# Design review: an antibody Fv against the Gene 25-like lysozyme of Pseudovibrio

The starting design is an antibody Fv that sits across a helical stretch and the following loop of the Gene 25-like lysozyme from Pseudovibrio, with its heavy chain also reaching a second helix. All structures and outcomes here are computed, and none comes from a measurement.

Target sequence: MVELEFRKALFQAIHAKSSLKPYLGDPLRVFDGVPRGAQLPYATLETLTTQLLTGHLEEGGRLNGSLGIYSRHSDRSQTLETLSLLNEVLEAGITPPSGLQVAGLTLTETSCRRLADGRTWYGRVKFSVLLQSVEP

Starting design: VH: QVQLVQSGAEVKKPGASVKVSCKASGYTSIRAHVHWVRQAPGQGLEWMGRIFIKNVQTKYAPRLQDRVTMTRDTSTSTVYMELSSLRSEDTAVYYCARETDKGSPYWGQGTTVTVSS VL: DVVMTQSPLSLPVTLGQPASISCKSSQSLVNSGGITFLNWFQQRPGQSPRRLIYWASKRDSGVPDRFSGSGSGTDFTLKISRVEAEDVGVYYCMQVLDDPYTFGQGTRLEIK

Structure prediction before any mutation:
Amino acid sequence: MVELEFRKALFQAIHAKSSLKPYLGDPLRVFDGVPRGAQLPYATLETLTTQLLTGHLEEGGRLNGSLGIYSRHSDRSQTLETLSLLNEVLEAGITPPSGLQVAGLTLTETSCRRLADGRTWYGRVKFSVLLQSVEP
Amino acid sequence: QVQLVQSGAEVKKPGASVKVSCKASGYTSIRAHVHWVRQAPGQGLEWMGRIFIKNVQTKYAPRLQDRVTMTRDTSTSTVYMELSSLRSEDTAVYYCARETDKGSPYWGQGTTVTVSS
Amino acid sequence: DVVMTQSPLSLPVTLGQPASISCKSSQSLVNSGGITFLNWFQQRPGQSPRRLIYWASKRDSGVPDRFSGSGSGTDFTLKISRVEAEDVGVYYCMQVLDDPYTFGQGTRLEIK
Repeated sequence: MVELEFRKALFQAIHAKSSLKPYLGDPLRVFDGVPRGAQLPYATLETLTTQLLTGHLEEGGRLNGSLGIYSRHSDRSQTLETLSLLNEVLEAGITPPSGLQVAGLTLTETSCRRLADGRTWYGRVKFSVLLQSVEP
Repeated sequence: QVQLVQSGAEVKKPGASVKVSCKASGYTSIRAHVHWVRQAPGQGLEWMGRIFIKNVQTKYAPRLQDRVTMTRDTSTSTVYMELSSLRSEDTAVYYCARETDKGSPYWGQGTTVTVSS
Repeated sequence: DVVMTQSPLSLPVTLGQPASISCKSSQSLVNSGGITFLNWFQQRPGQSPRRLIYWASKRDSGVPDRFSGSGSGTDFTLKISRVEAEDVGVYYCMQVLDDPYTFGQGTRLEIK
């Protein structure tokens, strides 16, 4: 399944980024489904959806996703640094699902805000991946 | 490509301290961890801790926490591990290993530390 | 601390024959993202350790394809499909899920 293969490759790419460890822990606290009592700061996969353009893989499909970051640092700097490193991971490229290649990857939104509790900084990066078939 | 060169062998008495250096040759990023691992004669490997070079964030193995200190000097591309209150069971080969964002970690050649009365 | 238990501790093998090394962890090494935080290292006589396998099954660059890793959760295996003379040494599994990082006791591979 394209979403499952991409998710696996995304997590592998994030975990290969050792410079994230000072921010997200060692091993990195990156989740798909945040466990009860998760230690801050952490990152989580929020959405991951696939759109086939015509139902034909050789004409392309689009995969849209977002990563969220939660932190209780005194200011936004820790969240912004973590976002910057995640952007580097995404821009370096993610191994495509079997039979596909990445025609393009776009960071479609980056944001950072303090949550209503007044203590937690929330960062988000949204991305879009254009996939096309590798024809024999 | 990148090589890690460690300081030479040391002979120490119980109660002394030892400071082992680990110098990177070649171009390296300060956004990297350096780990220290030791191996007593005829024994297995023991992880001692790690240091993140950019901000000097450290984590030490609990058994060594009171006696180990890791520091760095970015101007010389060198990381240091200091072990105090040495005991005979601290006799070992001490290795540094540098994590990277890509590829296998680089390992130093090892530094033999002998603690004898 | 996560305890890593290897078996066998000594493994004499005939050249060209397969070898298999087992490693068991005291807790699961898989996180919620599906990554398994287990490494395999080789230490040849008189040398620094060398990583062979990461994430339980991924071969490092330059490692011959006769080496393979498998397993998930708490039970892991390193296999050598055909042992060569240069494979003599001690093999360690290592968990990198939880601090402190911990190694198995090591498995000494020798040629009969």

Numbering runs sequentially along each chain and follows no antibody scheme. Binder residues carry the label VH or VL, and unlabelled residues belong to the target.

In CDR-H3, VH Glu99 and VH Asp101 form salt bridges with target Lys21 and Lys17, respectively. VH His33, VH Phe52 and VH Gln57 gather around Pro22, while VH Arg31 pairs with Glu88 and VH Lys54 with Glu81 on the second helix. VL Ile35, VL Phe37 and VL Trp55 surround His15, and the two chains meet at Asp26 through VH Arg50 and VL Tyr101. Each variant is made from the best design so far and compared with it.

1. VH Arg31 to Val. The arginine, in CDR-H1, rests against target Ser19 and pairs with Glu88, but also lies near the positive charge of Lys17. The variant is predicted to bind about as well as the starting design, which is retained. Valine keeps the Ser19 contact and gives up the salt bridge, and packing fades between VH His33 and Pro22 and between VH Asp101 and Lys17. Losing an attraction and a repulsion together may leave little net change.

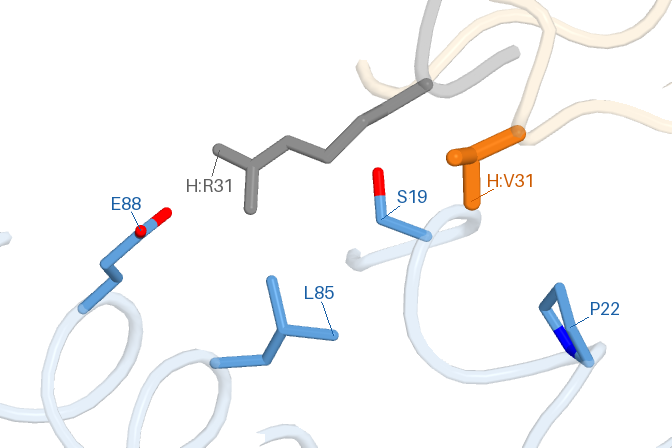
VH Arg31 to Val beside target Ser19, Pro22, Leu85 and Glu88, with the old side chain gray, the new one orange and target residues blue. The close-ups each come from a single predicted structure, whose polar contacts are dashed; the text counts only contacts that most of the models share.

2. VH Gln57 to Ser. This CDR-H2 glutamine lies against target Pro22. The mutation is predicted to destabilize the complex and is dropped. No reliable placement emerges for the variant, so its contacts are unknown, though serine may be too small to cover the proline ring.

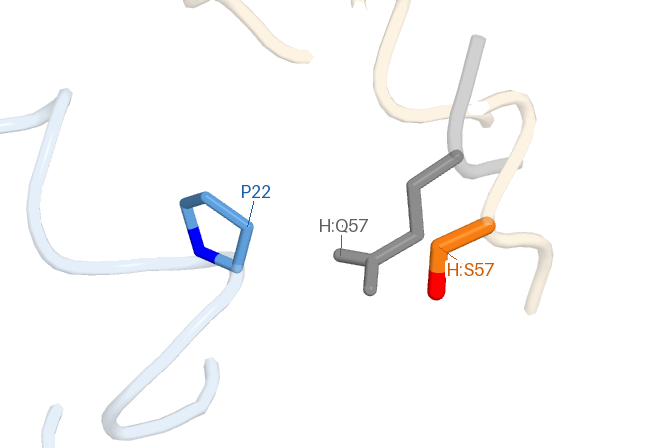
VH Gln57 to Ser, with target Pro22.

3. VH Gln57 to Ile and VL Val96 to Thr. The glutamine contacts target Pro22, while the valine, in CDR-L3, only grazes Asp26 and Pro27. The pair is inferior by the score, and neither mutation is kept. The modelled binding geometry is uncertain. A branched, nonpolar side chain may fit poorly at VH position 57, but the added polarity in VL could equally be responsible.

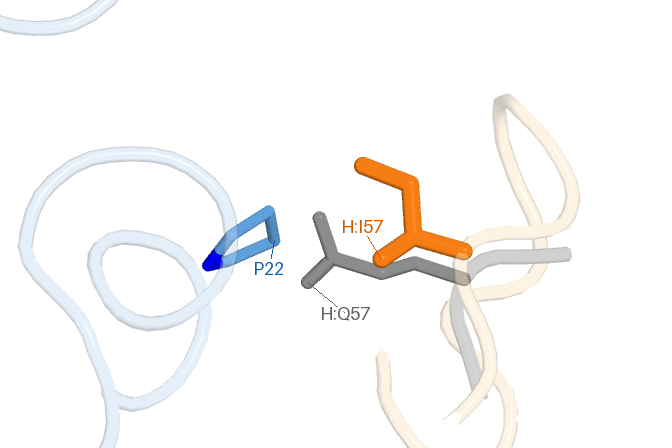
VH Gln57 to Ile, shown with target Pro22.

4. VH Phe52 to Arg and VL Asp98 to Thr. The CDR-H2 phenylalanine covers target Ser19 and Pro22, whereas the CDR-L3 aspartate has no lasting contact with the target. This variant is predicted to bind far worse and is set aside. It cannot be placed with confidence. Replacing an interface ring with a flexible, charged side chain near Lys21 seems the likelier cause, although the two mutations are not separated here.

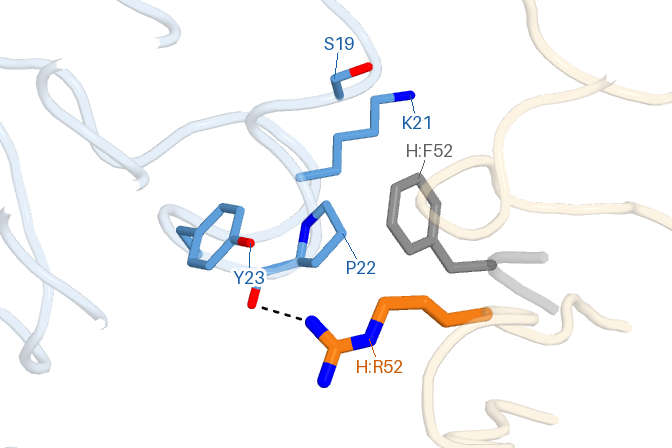
VH Phe52 to Arg, with target Ser19, Lys21, Pro22 and Tyr23.

5. VH Phe52 to Ile. The same ring over target Ser19 and Pro22 is now changed alone. The mutation is predicted to destabilize the complex greatly, so phenylalanine stays. There is no dependable model of the new contacts. Since isoleucine is also hydrophobic, the result suggests that shape matters: a flat aromatic face can stack against proline in a way that a branched aliphatic group cannot.

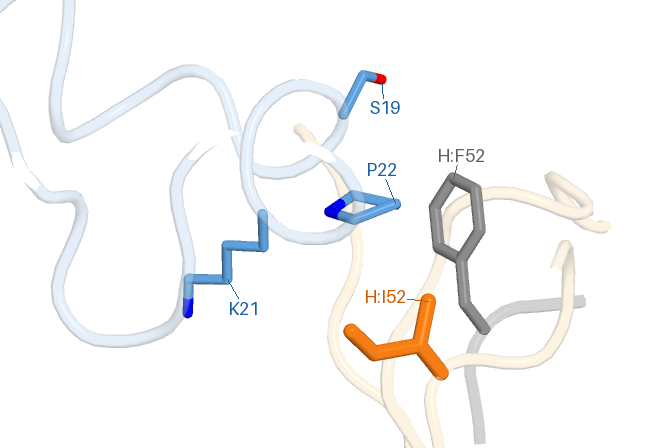
VH Phe52 to Ile, with target Ser19, Lys21 and Pro22.

6. VH Arg50 to Lys and VL Trp55 to Asn. The CDR-H2 arginine forms a salt bridge with target Asp26, and the CDR-L2 tryptophan spreads over Gln12, His15 and Ala16. The variant is predicted to bind worse and is not carried forward. Its position on the target is unresolved. Lysine keeps the charge but lacks arginine's forked hydrogen-bonding group, and asparagine offers much less surface than tryptophan. Either loss, or both, could account for the result.

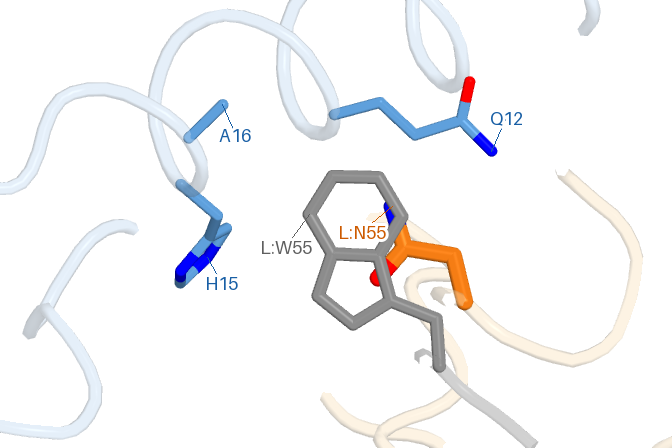
VL Trp55 to Asn, with target Gln12, His15 and Ala16.

7. VL Phe37 to Leu. This CDR-L1 ring touches both target His15 and Pro27. Leucine is inferior by the score, leaving the starting design as the best design so far. The variant has no trustworthy pose of its own, but a smaller, nonaromatic side chain plausibly fills the space between helix and loop less well.

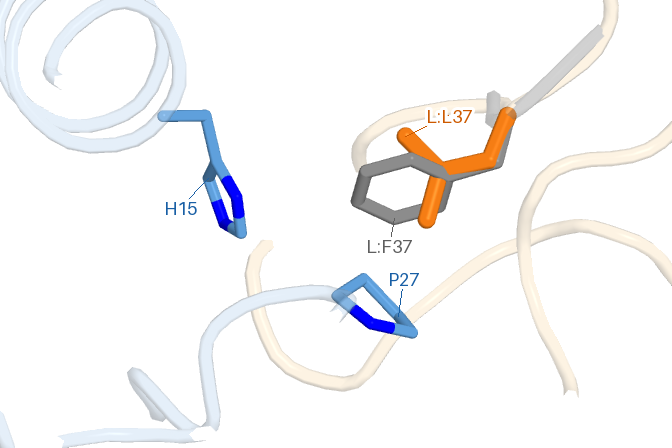
VL Phe37 to Leu, laid onto the earlier design's pose, with target His15 and Pro27.

8. VH Thr100 to Glu. The threonine, in CDR-H3, hydrogen bonds to target Ser18 through its backbone. The variant is predicted to bind far better and becomes the best design so far. Glutamate keeps that backbone bond, and the contact changes occur elsewhere. VH Glu99 now rests against Ser18 and VL Leu97 against Pro27, while VL Phe37 leaves His15 and VH Asp101 approaches the like charge of Glu88. The loop may seat itself more favorably, but no new contact of the glutamate itself explains the gain.

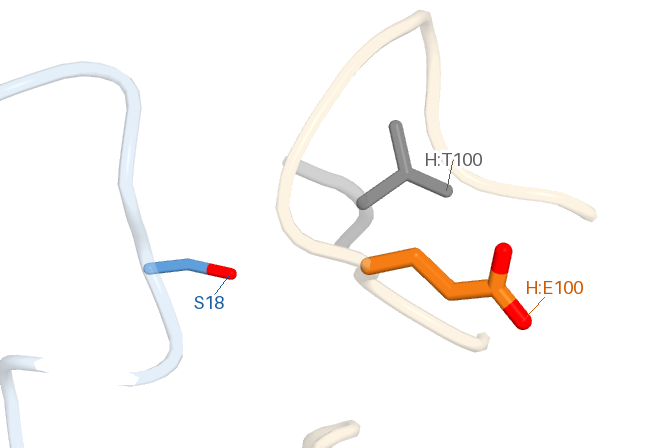
VH Thr100 to Glu, with target Ser18.

9. VH Lys102 to Asp and VL Leu97 to Phe. The CDR-H3 lysine makes no consistent target contact, and the CDR-L3 leucine lies against Pro27. Together the mutations are predicted to stabilize the complex greatly, and both are carried forward. The new residues make only glancing contact, VH Asp102 with Ala16 and VL Phe97 with Asp26 and Pro27. Target Ser18, however, gains packing from VH His33, a hydrogen bond from VH Glu99 and a backbone-to-backbone bond with VH Asp101. Meanwhile VH Arg31 loses contact with Leu85, VH His33 with Pro22, and VH Lys54 its salt bridge to Glu81. A more acidic loop may settle better beside Lys17 and Lys21, but neither mutation can be credited alone.

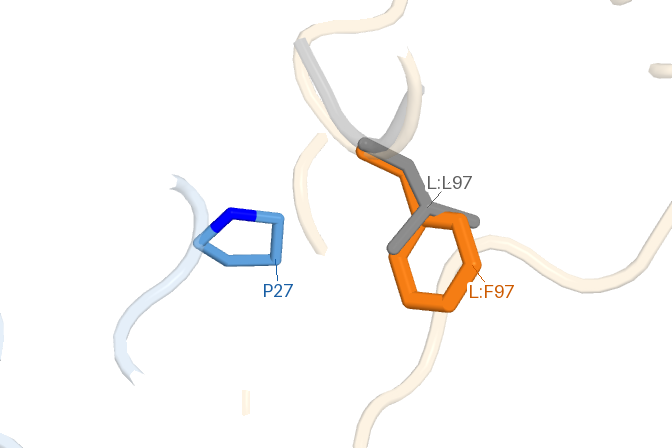
VL Leu97 to Phe, with target Pro27.

10. VL Ile35 to His. In the best design so far, this CDR-L1 isoleucine sits against target Gln12 and His15. The variant is predicted to bind worse, and isoleucine is retained. Histidine touches the same residues and also Phe11, and VH His33 gains a hydrogen bond to Ser18, so the contacts do not explain the decline. One possibility is the cost of partly burying a polar ring.

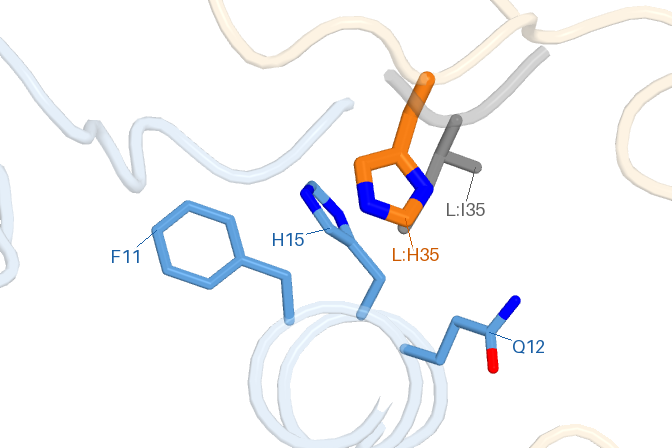
VL Ile35 to His, with target Phe11, Gln12 and His15.

11. VH Glu99 to Ala. The glutamate pairs with target Lys21 and both touches and hydrogen bonds to Ser18. Alanine is far inferior by the score and is rejected. It makes no stable target contact, and nearby VH Asp101 loses its backbone-to-backbone bond with Ser18 and its packing against Ser19. That aspartate also moves away from Glu88, while VL Asp99 comes close to the like-charged Asp26. The glutamate probably both binds the target directly and holds CDR-H3 in position.

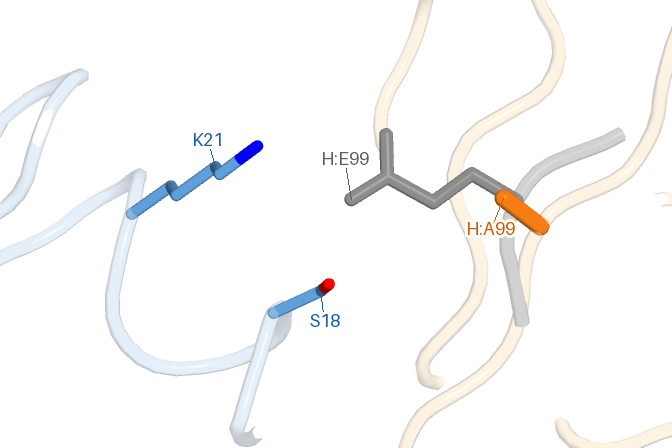
VH Glu99 to Ala, with target Ser18 and Lys21.

12. VH Arg31 to Lys. The arginine still contacts target Ser19 and pairs with Glu88, close to Lys17. Predicted binding is essentially unchanged, and arginine stays. Lysine reproduces these interactions, while VH His33 trades packing against Ser18 for a hydrogen bond. Taken with the valine variant, this suggests a tolerant position where positive charge brings little net benefit.

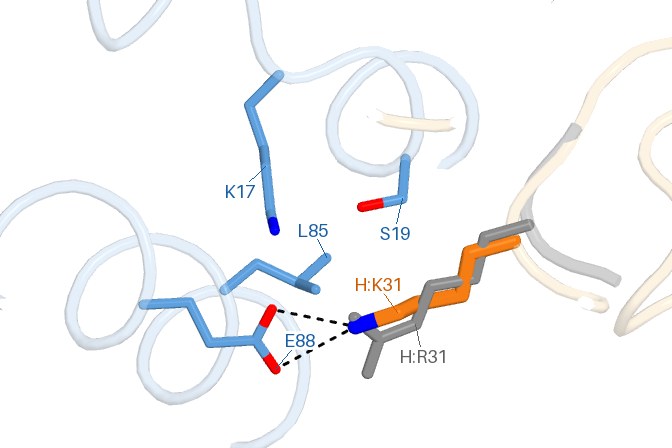
VH Arg31 to Lys, with target Lys17, Ser19, Leu85 and Glu88.

13. VL Gly33 to Asn. The glycine, in CDR-L1, just brushes target Arg7 and Phe11. The variant is superior by the score and becomes the best design so far. Asparagine lies against Phe11 and His15 and hydrogen bonds to His15 and the backbone of Val30, although VL Phe37 gives up contact with His15. The amide probably helps by filling unused space and finding polar partners on both the helix and the loop.

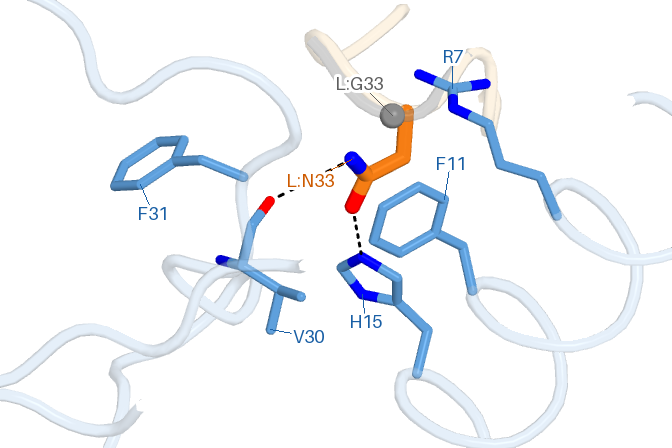
VL Gly33 to Asn, with target Arg7, Phe11, His15, Val30 and Phe31.

14. VH Gln57 to Asp. At this stage the glutamine both rests on target Pro22 and hydrogen bonds to its backbone. The mutation is predicted to leave the complex about as stable as before and is not adopted. Aspartate keeps the packing without the hydrogen bond, which suggests that the bond adds little. Fit against the proline may matter more, though serine and isoleucine are tested only in the starting design, so the comparison is indirect.

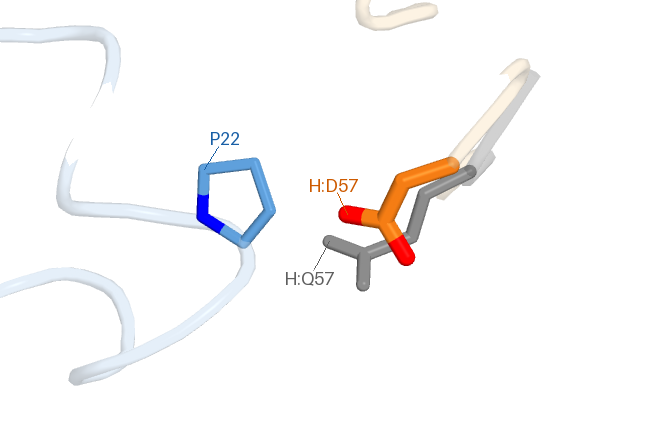
VH Gln57 to Asp, with target Pro22.

The best design overall is variant 13, which carries VH Thr100 to Glu, VH Lys102 to Asp, VL Leu97 to Phe and VL Gly33 to Asn. It is predicted to bind far better than the starting design, and its interface is modelled with confidence.

Final design: VH: QVQLVQSGAEVKKPGASVKVSCKASGYTSIRAHVHWVRQAPGQGLEWMGRIFIKNVQTKYAPRLQDRVTMTRDTSTSTVYMELSSLRSEDTAVYYCAREEDDGSPYWGQGTTVTVSS VL: DVVMTQSPLSLPVTLGQPASISCKSSQSLVNSNGITFLNWFQQRPGQSPRRLIYWASKRDSGVPDRFSGSGSGTDFTLKISRVEAEDVGVYYCMQVFDDPYTFGQGTRLEIK

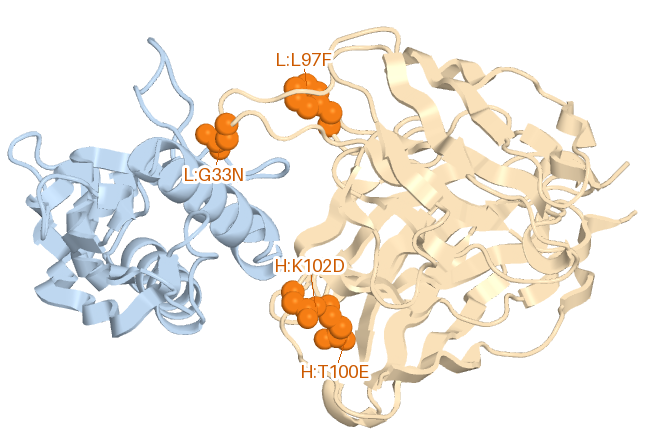
The whole final complex, with the target pale blue, the binder pale orange and the side chains that differ from the start as orange spheres.

The predictions favor an acidic CDR-H3 against the target stretch from Lys17 to Lys21. VH Glu99 has the clearest support, pairing with Lys21 and bonding to Ser18, while VH Asp101 engages Lys17, Ser18 and Ser19. Glutamate is favored over threonine at VH position 100, apparently for indirect reasons, and VH Asp102 and VL Phe97 are supported only as a pair.

Around that center, the predictions favor aromatic rings against the target's prolines, with VH Phe52 on Pro22 and VL Phe37 on Pro27. Near His15 they favor a small hydrogen-bonding amide at VL position 33 and nonpolar isoleucine over histidine at VL position 35. VL Trp55 on the helix and VH Arg50 at Asp26 are worth keeping, though they are tested only together. VH position 31 tolerates valine or lysine, and VH position 57 accepts aspartate but disfavors serine. The changes to avoid, on these predictions, are removing the VH Glu99 carboxylate and exchanging either of those proline-facing rings for an aliphatic side chain.